The target is a 3D domain-containing protein, and the binder is a nanobody that grips it mainly through its three variable loops (CDR1, CDR2 and CDR3). The site is chemically mixed. Basic residues (R14, K61, R63) lie among aromatic ones (Y25, F27, Y33, W55, F71), with acidic E29 and D57 nearby. A binder must therefore match charge with charge while also covering greasy and aromatic surface, often with neighboring side chains. Every structure and every binding outcome given here is computed; none has been measured. Residues are numbered sequentially along each chain.

Target sequence: MHQGKLIRHKVSGRTATVVRGPYTYRFMEAQDYEMEAHGMGEYAGVYGSAVDIVWMDSGIKQRIKQHQYGFEVIS

Starting nanobody, the first template: QVQLVESGGGSVQAGGSLRLSCVASGDTLSLNILGWFRQAPGKEREGVAALGRILRITYYADSVKGRFTVSLDNAKNTVYLQMNSLKPEDTALYYCAASTDLSGIKLRRSRVDYWGQGTQVTVSA

Modelled complex:
């Protein structure tokens, strides 16, 4: 996925436009925030490629992984 | 980091309505699932309602289906819980919750990344 691509979420059929990316981002989950709070932040999170998308039906902007499972490029 | 701030709690008689609000601030682009938990005294914190941005599927606990509605105002980064036909058993501390989990459709307690401070709802007979 790259800026300017049209994408579809396969399960929902919803479409979105990639408006930014790819870029490097530190993906964090609940466990990672707990580690960071206890001074173990260097072991927390996974760096990867992200894109920002805008959902066509709502205009909502969202960050996802560049290769987020369950999406397809349709442009 | 994300901060969640709840409001709209209070006291109401059975059969009444309340609308809870939760304003999200900070890195809200990472959030996918937003919702509400509640905890009554002496009970475990339980999921009440949730909304996923990717699937746009709402989830409701069986005890609140048909009475409660979760919704999201993206312009205000605010999630709402409309509570109608309130019962004394709905009395609890209500928590806003948010998850960055991109694969989930249900807001599991173990997957909650951010909690609000809670707002009290009291329903008298």
């Amino acid at each position: 996925m790259h800026q300017g691509k049209l994408i579809r979420h396969k399960v929902s059929g919803r479409t979105a436009t990639v408006v930014r990316g790819p870029y490097t981002y530190r993906f964090m989950e609940a466990q990672d925030y707990e580690m960071e709070a206890h001074g173990m932040g260097e072991y927390a999170g996974v760096y990867g490629s992200a894109v920002d998308i805008v959902w066509m039906d709502s205009g909502i902007k969202q960050r996802i992984k560049q290769h987020q499972y369950g999406f397809e490029v349709i442009s | 980091q994300v901060q969640l701030v709840e409001s709209g709690g209070g006291s109401v008689q059975a059969g009444g309505s309340l609308r809870l609000s939760c304003v999200a601030s900070g890195d809200t682009l990472s959030l996918n699932i937003l919702g509400w938990f509640r905890q009554a005294p002496g009970k475990e914190r339980e999921g009440v309602a949730a909304l996923g941005r990717i699937l746009r599927i709402t989830y409701y606990a069986d005890s609140v289906k048909g009475r409660f509605t979760v919704s999201l105002d993206n312009a205000k980064n605010t999630v709402y819980l409309q509570m109608n036909s309130l019962k004394p058993e709905d009395t609890a501390l209500y928590y806003c919750a948010a998850s960055t989990d991109l694969s989930g459709i249900k807001l599991r307690r173990s997957r909650v990344d951010y909690w609000g401070q809670g707002t009290q709802v009291t329903v008298s007979a």

### Mutant 1: L29D/L55E

In CDR1, L29 lies against target K61 and R63 and pairs with R63 backbone to backbone. In CDR2, L55 covers H9 and V11. Both leucines become acids. The double mutant is predicted to destabilize the complex, so the template stands. The model offers no reliable interface for either new residue. A likely reason is that charged side chains replace apolar contact, though the two effects cannot be separated.

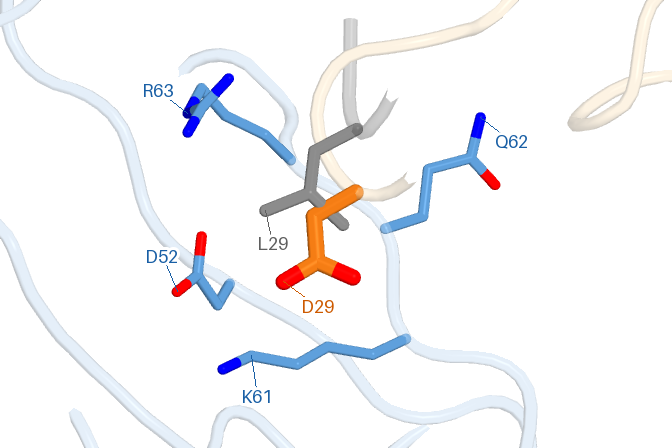
Close-up of L29D, with the old side chain gray, the new one orange and target residues D52, K61, Q62 and R63 blue. Here and below, any dashes link polar atoms that lie close in one sampled model; the text goes by what most predictions agree on, which may be fewer bonds.

### Mutant 2: D113V

D113, in CDR3, touches target E29, A30 and Y33, and its side chain hydrogen-bonds to the backbone of A30. Valine gives up that bond. The substitution is nevertheless computed to be favorable, and D113V enters the template. V113 keeps its contact with A30 and Y33 but no longer touches E29. Removing a negative charge from beside an acidic residue probably helps.

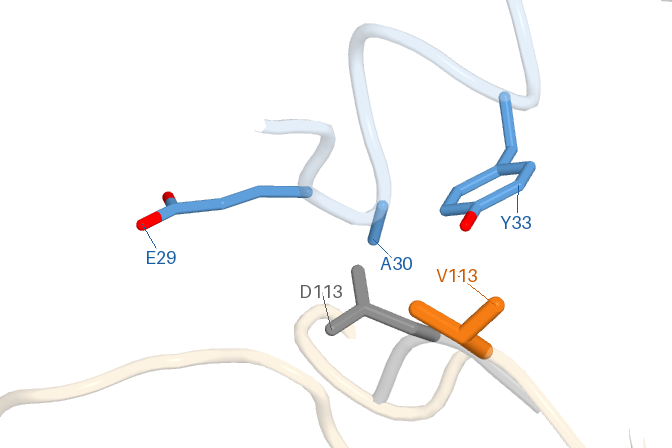
Close-up of D113V beside target residues E29, A30 and Y33.

### Mutant 3: R56N

R56, in CDR2, rests on target R14, a residue of the same charge. Asparagine is shorter and neutral. The predicted effect is close to nil, and the template is unchanged. N56 still touches R14, while framework residue N74 loses its contact with S58. Relieving the like-charge contact seems to bring little by itself.

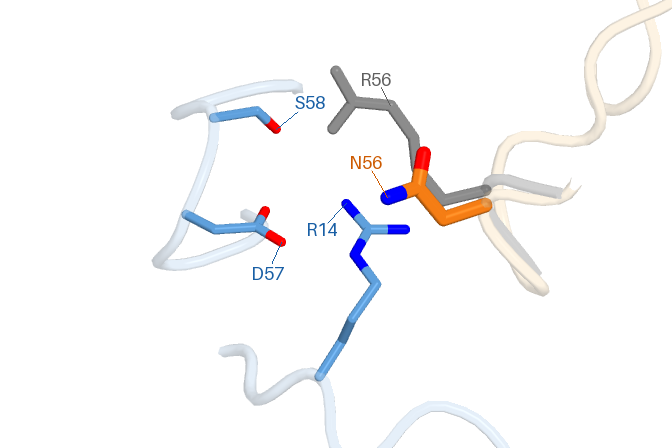
Close-up of R56N near target residues R14, D57 and S58.

### Mutant 4: L29I/S30E/N32K/V113P

Three substitutions fall in CDR1, where L29 contacts K61 and R63, S30 hydrogen-bonds to Y25 and R63, and N32 hydrogen-bonds to Q62. The fourth replaces V113, which covers A30 and Y33. Together they give a large predicted loss, and the template stays. No dependable interface remains to describe. K32 adds positive charge near basic K61 and R63, a plausible contributor, but no single change can be blamed.

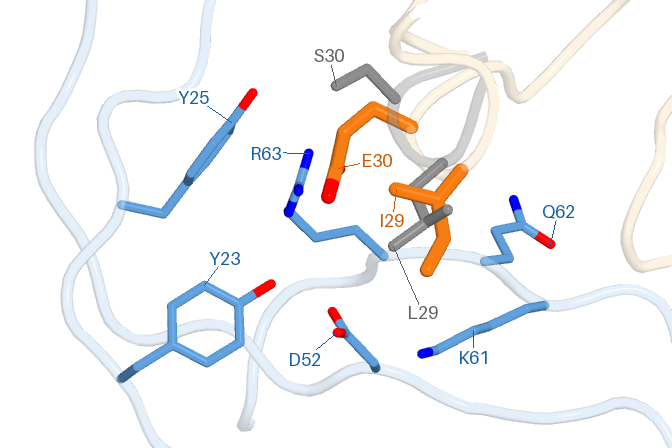
Close-up of L29I and S30E, with the mutant laid onto the earlier pose, near target residues Y23, Y25, D52, K61, Q62 and R63.

### Mutant 5: S30M

This substitution takes S30 alone, exchanging a small polar residue that hydrogen-bonds to target Y25 and R63 for a longer, apolar one. The mutant is expected to be a weaker binder, and S30 is retained. M30 does reach Y25, F27 and R63, but N32 loses its hydrogen bond to Q62 and R53 its contact there. Methionine cannot replace serine's hydrogen bonds, which may be part of the cost.

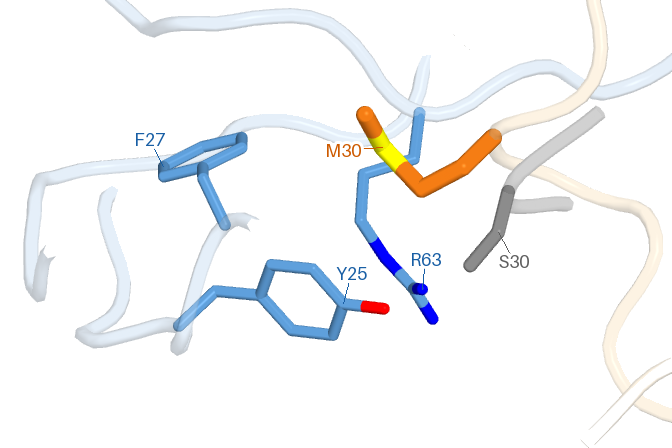
Close-up of S30M near target residues Y25, F27 and R63.

### Mutant 6: R53L/R56N

R53, in CDR2, touches target I60 and Q62, and its backbone hydrogen-bonds to R14. Here it becomes leucine, alongside the R56N change already seen alone. The pair is predicted to stabilize the complex strongly, and both substitutions join the template. L53 keeps all of R53's contacts, and L102 now reaches I64. Because R56N alone is neutral in this same template, the gain depends on R53L, at least with N56 present. An apolar side chain probably suits I60 better than a charged one.

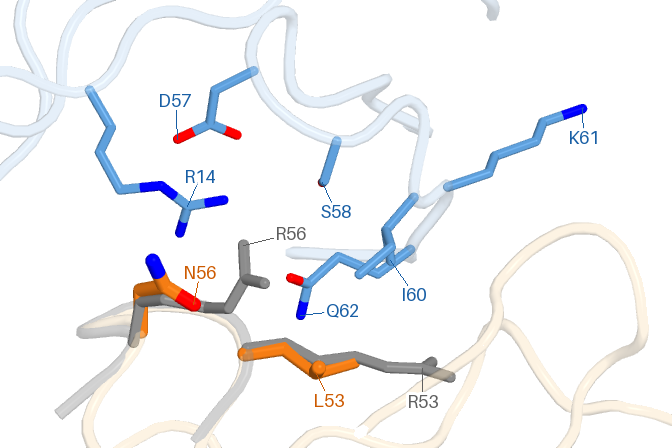
Close-up of R53L and R56N near target residues R14, D57, S58, I60, K61 and Q62.

### Mutant 7: S30M

The same CDR1 substitution is placed in the new template, where S30 only grazes Y25 and R63. Again it is computed to be unfavorable, and serine stays. M30 lies against Y25, F27 and R63, while L29 loses contact with Q62. With no serine hydrogen bonds to lose this time, the contacts do not really explain the result.

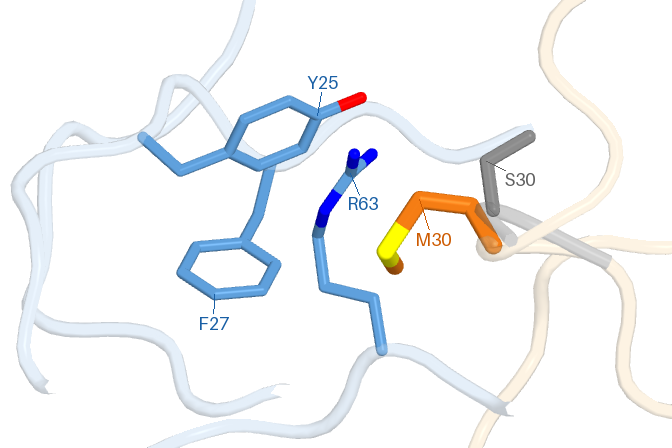
Close-up of S30M in the new template, near target residues Y25, F27 and R63.

### Mutant 8: T100F

T100, in CDR3, uses its side chain to hydrogen-bond to the backbone of target M28. Phenylalanine is larger and cannot make that bond. The mutant is expected to be a much weaker binder, and the template is kept. F100 lies against Y33, but the whole pose shifts and D27 loses its hydrogen bond to Y25. The bulky ring probably does not fit where threonine sits.

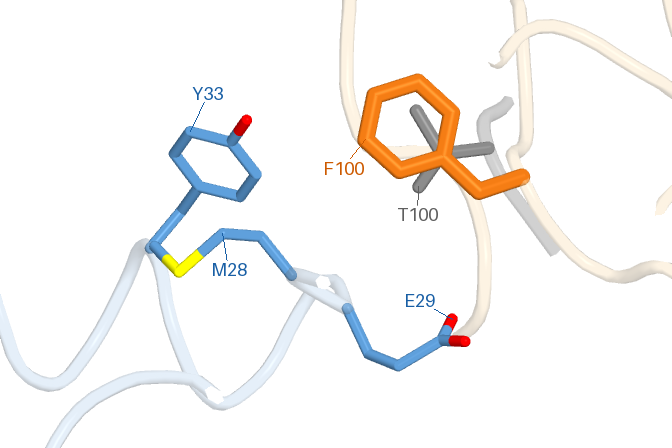
Close-up of T100F near target residues M28, E29 and Y33.

### Mutant 9: T100N

Asparagine at the same position is a gentler test, being polar and only modestly larger than threonine. It still brings a predicted loss, so T100 remains. N100 preserves the hydrogen bond to the backbone of M28, and D101 moves away from like-charged E29. Neither observation accounts for the loss.

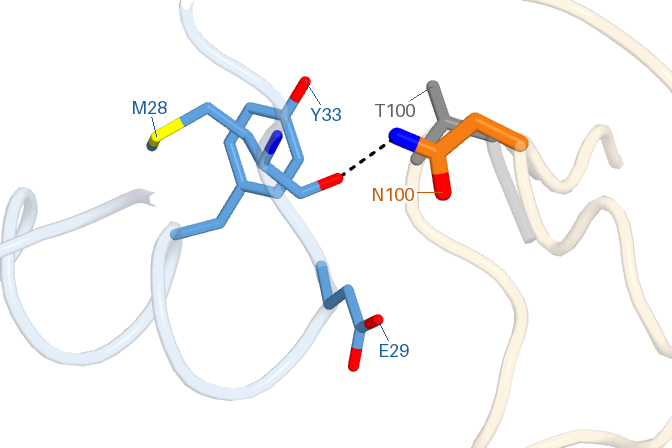
Close-up of T100N near target residues M28, E29 and Y33.

### Mutant 10: L53N

L53 covers target I60 and Q62, with its backbone bonded to R14. Asparagine is similar in size but polar. The substitution is predicted to destabilize the complex, and L53 is kept. The backbone hydrogen bond survives, but the side-chain contacts with I60 and Q62 disappear. This fits the view that an apolar residue belongs here.

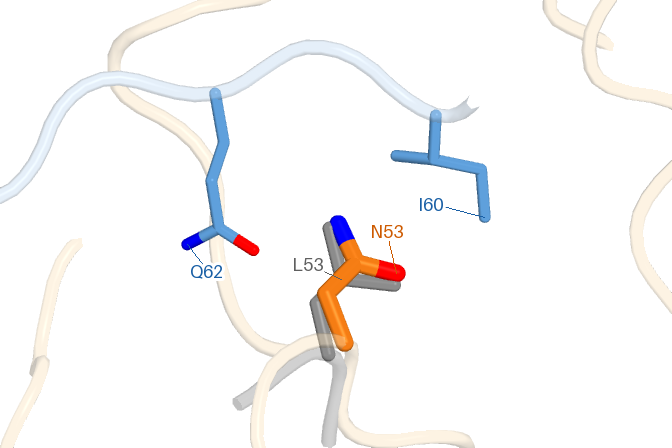
Close-up of L53N near target residues I60 and Q62.

### Mutant 11: I54M/T100R/L102Y/Y114N

I54, in CDR2, touches target I64 and F71. In CDR3, T100 bonds to the backbone of M28, L102 covers I64, K65 and Q68, and Y114 hydrogen-bonds to Y33. Changing all four is computed to be highly unfavorable, and none is kept. M54 gains H9 and W55, R100 adds a hydrogen bond to Y33, and Y102 bonds to the backbone of R63, but N114 makes no lasting contact. The lost tyrosine may matter, though the mutant does not isolate it.

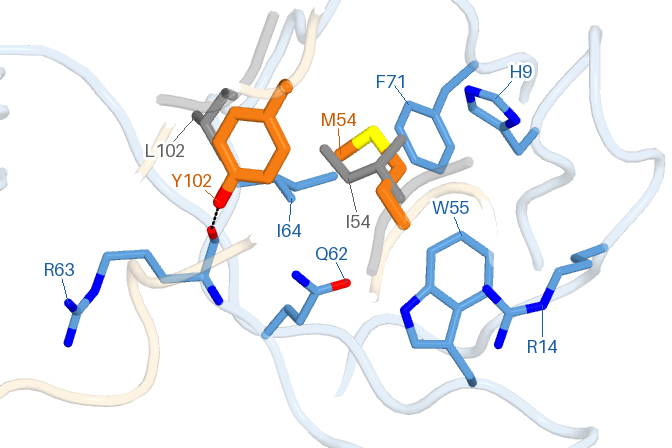
Close-up of I54M and L102Y near target residues H9, R14, W55, Q62, R63, I64 and F71.

### Mutant 12: T100R

Here arginine replaces T100 on its own, putting a long, charged side chain where a small one bonds to the backbone of M28. A large predicted loss follows, and threonine stays. R100 hydrogen-bonds to Y25 and Y33 but gives up M28. Its size is the likely problem, and this change alone could account for much of the previous mutant's failure.

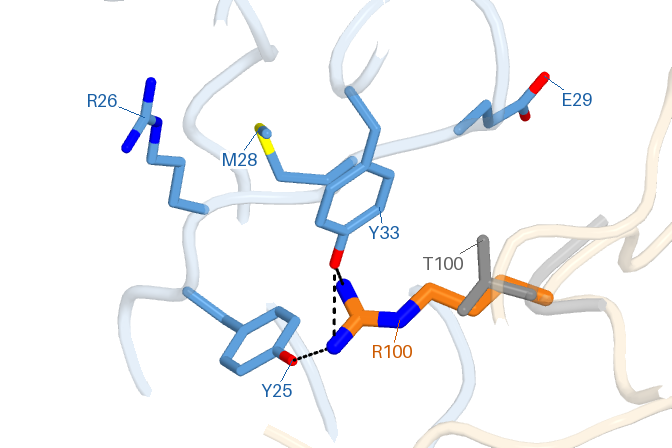
Close-up of T100R near target residues Y25, R26, M28, E29 and Y33.

### Mutant 13: L102I/R111I/V113R/Y114R

All four substitutions lie in CDR3. L102 covers I64, K65 and Q68; R111 forms a salt bridge with E29; V113 touches A30 and Y33; Y114 hydrogen-bonds to Y33. The combination is predicted to destabilize the complex severely, leaving the template as it was. I102 keeps only K65, I111 touches A30, R113 touches Y33, and R114 reaches nothing steadily. Losing the salt bridge to E29 is one plausible cause among several.

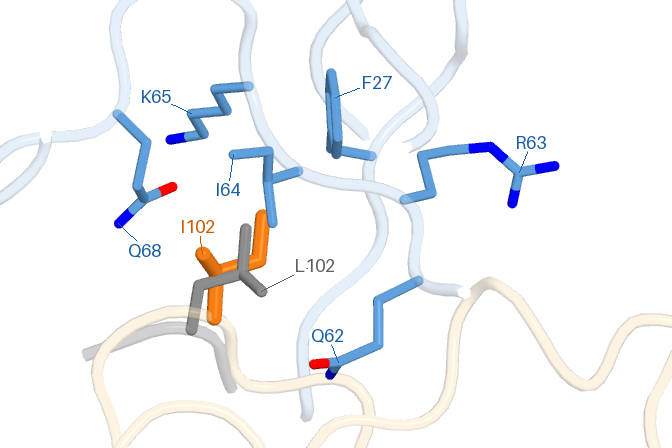
Close-up of L102I near target residues F27, Q62, R63, I64, K65 and Q68.

### Mutant 14: D27L/L55I/L102V/R111H

D27, in CDR1, hydrogen-bonds to Y25 and forms a salt bridge with R63. L55 merely grazes H9, S12 and R14, L102 covers I64, K65 and Q68, and R111 pairs with E29. The mutant is expected to be a far weaker binder, and no change is adopted. The model yields no trustworthy interface. Replacing D27 removes a charge opposite to that of R63, a likely but unisolated cost.

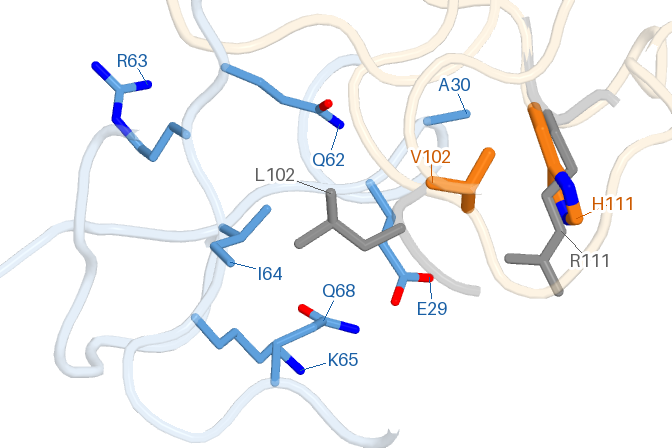
Close-up of L102V and R111H near target residues E29, A30, Q62, R63, I64, K65 and Q68.

### Mutant 15: S30M/G104S

S30M returns with a second substitution at G104, a CDR3 residue that does not touch the target. S30 itself only brushes Y25 and R63. The pair is computed to be unfavorable, and the template holds. M30 now rests on Y33, D27 loses its hydrogen bond to Y25, and S104 makes no contact. S30M alone is already unfavorable in this template, and G104S evidently does not rescue it.

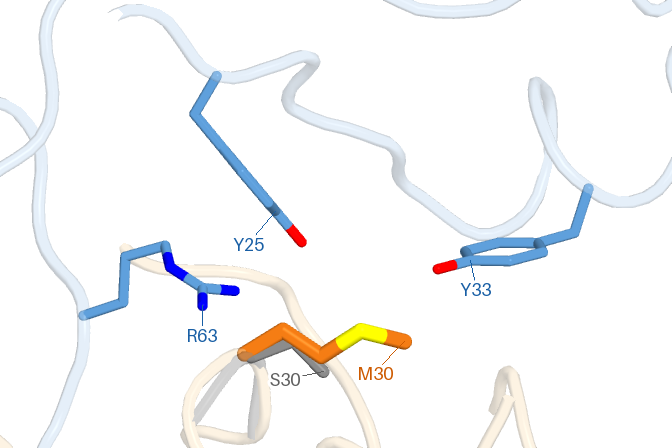
Close-up of S30M near target residues Y25, Y33 and R63.

### Mutant 16: S30M/N32Y/G52N/I57R

S30M now comes with three partners. N32 hydrogen-bonds to Q62, while G52 and I57, both in CDR2, do not touch the target. This set gives a predicted gain, and all four substitutions enter the template. M30 covers Y25, F27 and R63. Y32 lies against Q62 and I64, and its side chain bonds to the backbone of R63; N52 and R57 remain without contacts. S30M alone is a loss, so the gain needs at least one partner. Tyrosine's broader contact is a plausible source, but it is not tested alone.

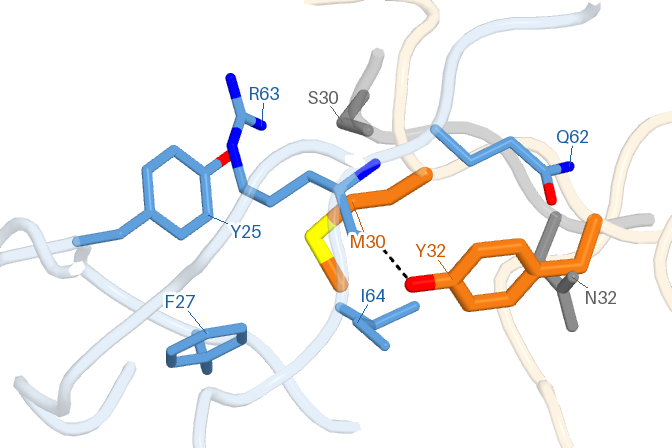
Close-up of S30M and N32Y near target residues Y25, F27, Q62, R63 and I64.

### The final design

The last template is the best design overall. It carries S30M, N32Y, G52N, R53L, R56N, I57R and D113V, and is expected to be a much stronger binder than the starting nanobody.

Final sequence: QVQLVESGGGSVQAGGSLRLSCVASGDTLMLYILGWFRQAPGKEREGVAALNLILNRTYYADSVKGRFTVSLDNAKNTVYLQMNSLKPEDTALYYCAASTDLSGIKLRRSRVVYWGQGTQVTVSA

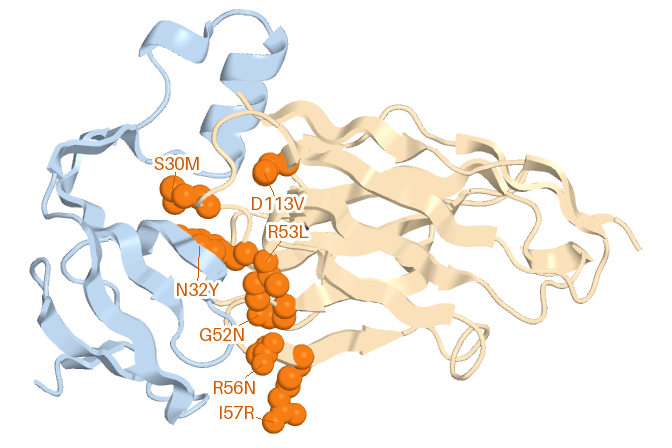
The whole final complex, with the target pale blue, the binder pale orange and the side chains that differ from the start shown as orange spheres.

### What this target wants from a binder

The predictions favor an apolar residue at position 53: leucine beats arginine when N56 is present, and also beats asparagine. Position 56 tolerates neutral asparagine beside R14. At 113, valine is preferred to aspartate near E29, A30 and Y33. Position 100 calls for threonine, since asparagine, phenylalanine and arginine all lose, even when hydrogen bonds are kept or gained.

In CDR1, methionine at 30 is favored only in the company of N32Y, G52N and I57R; which partner matters is unresolved. Tyrosine at 32 is promising for Q62, R63 and I64.

Other positions were changed only in groups, so their lessons are tentative. It seems prudent to keep D27 opposite R63, leucine at 29, 55 and 102, I54 against W55, R111 near E29, and Y114 against Y33. The main things to avoid are bulk at position 100, an acid at 113, and the assumption that an added contact means a better binder.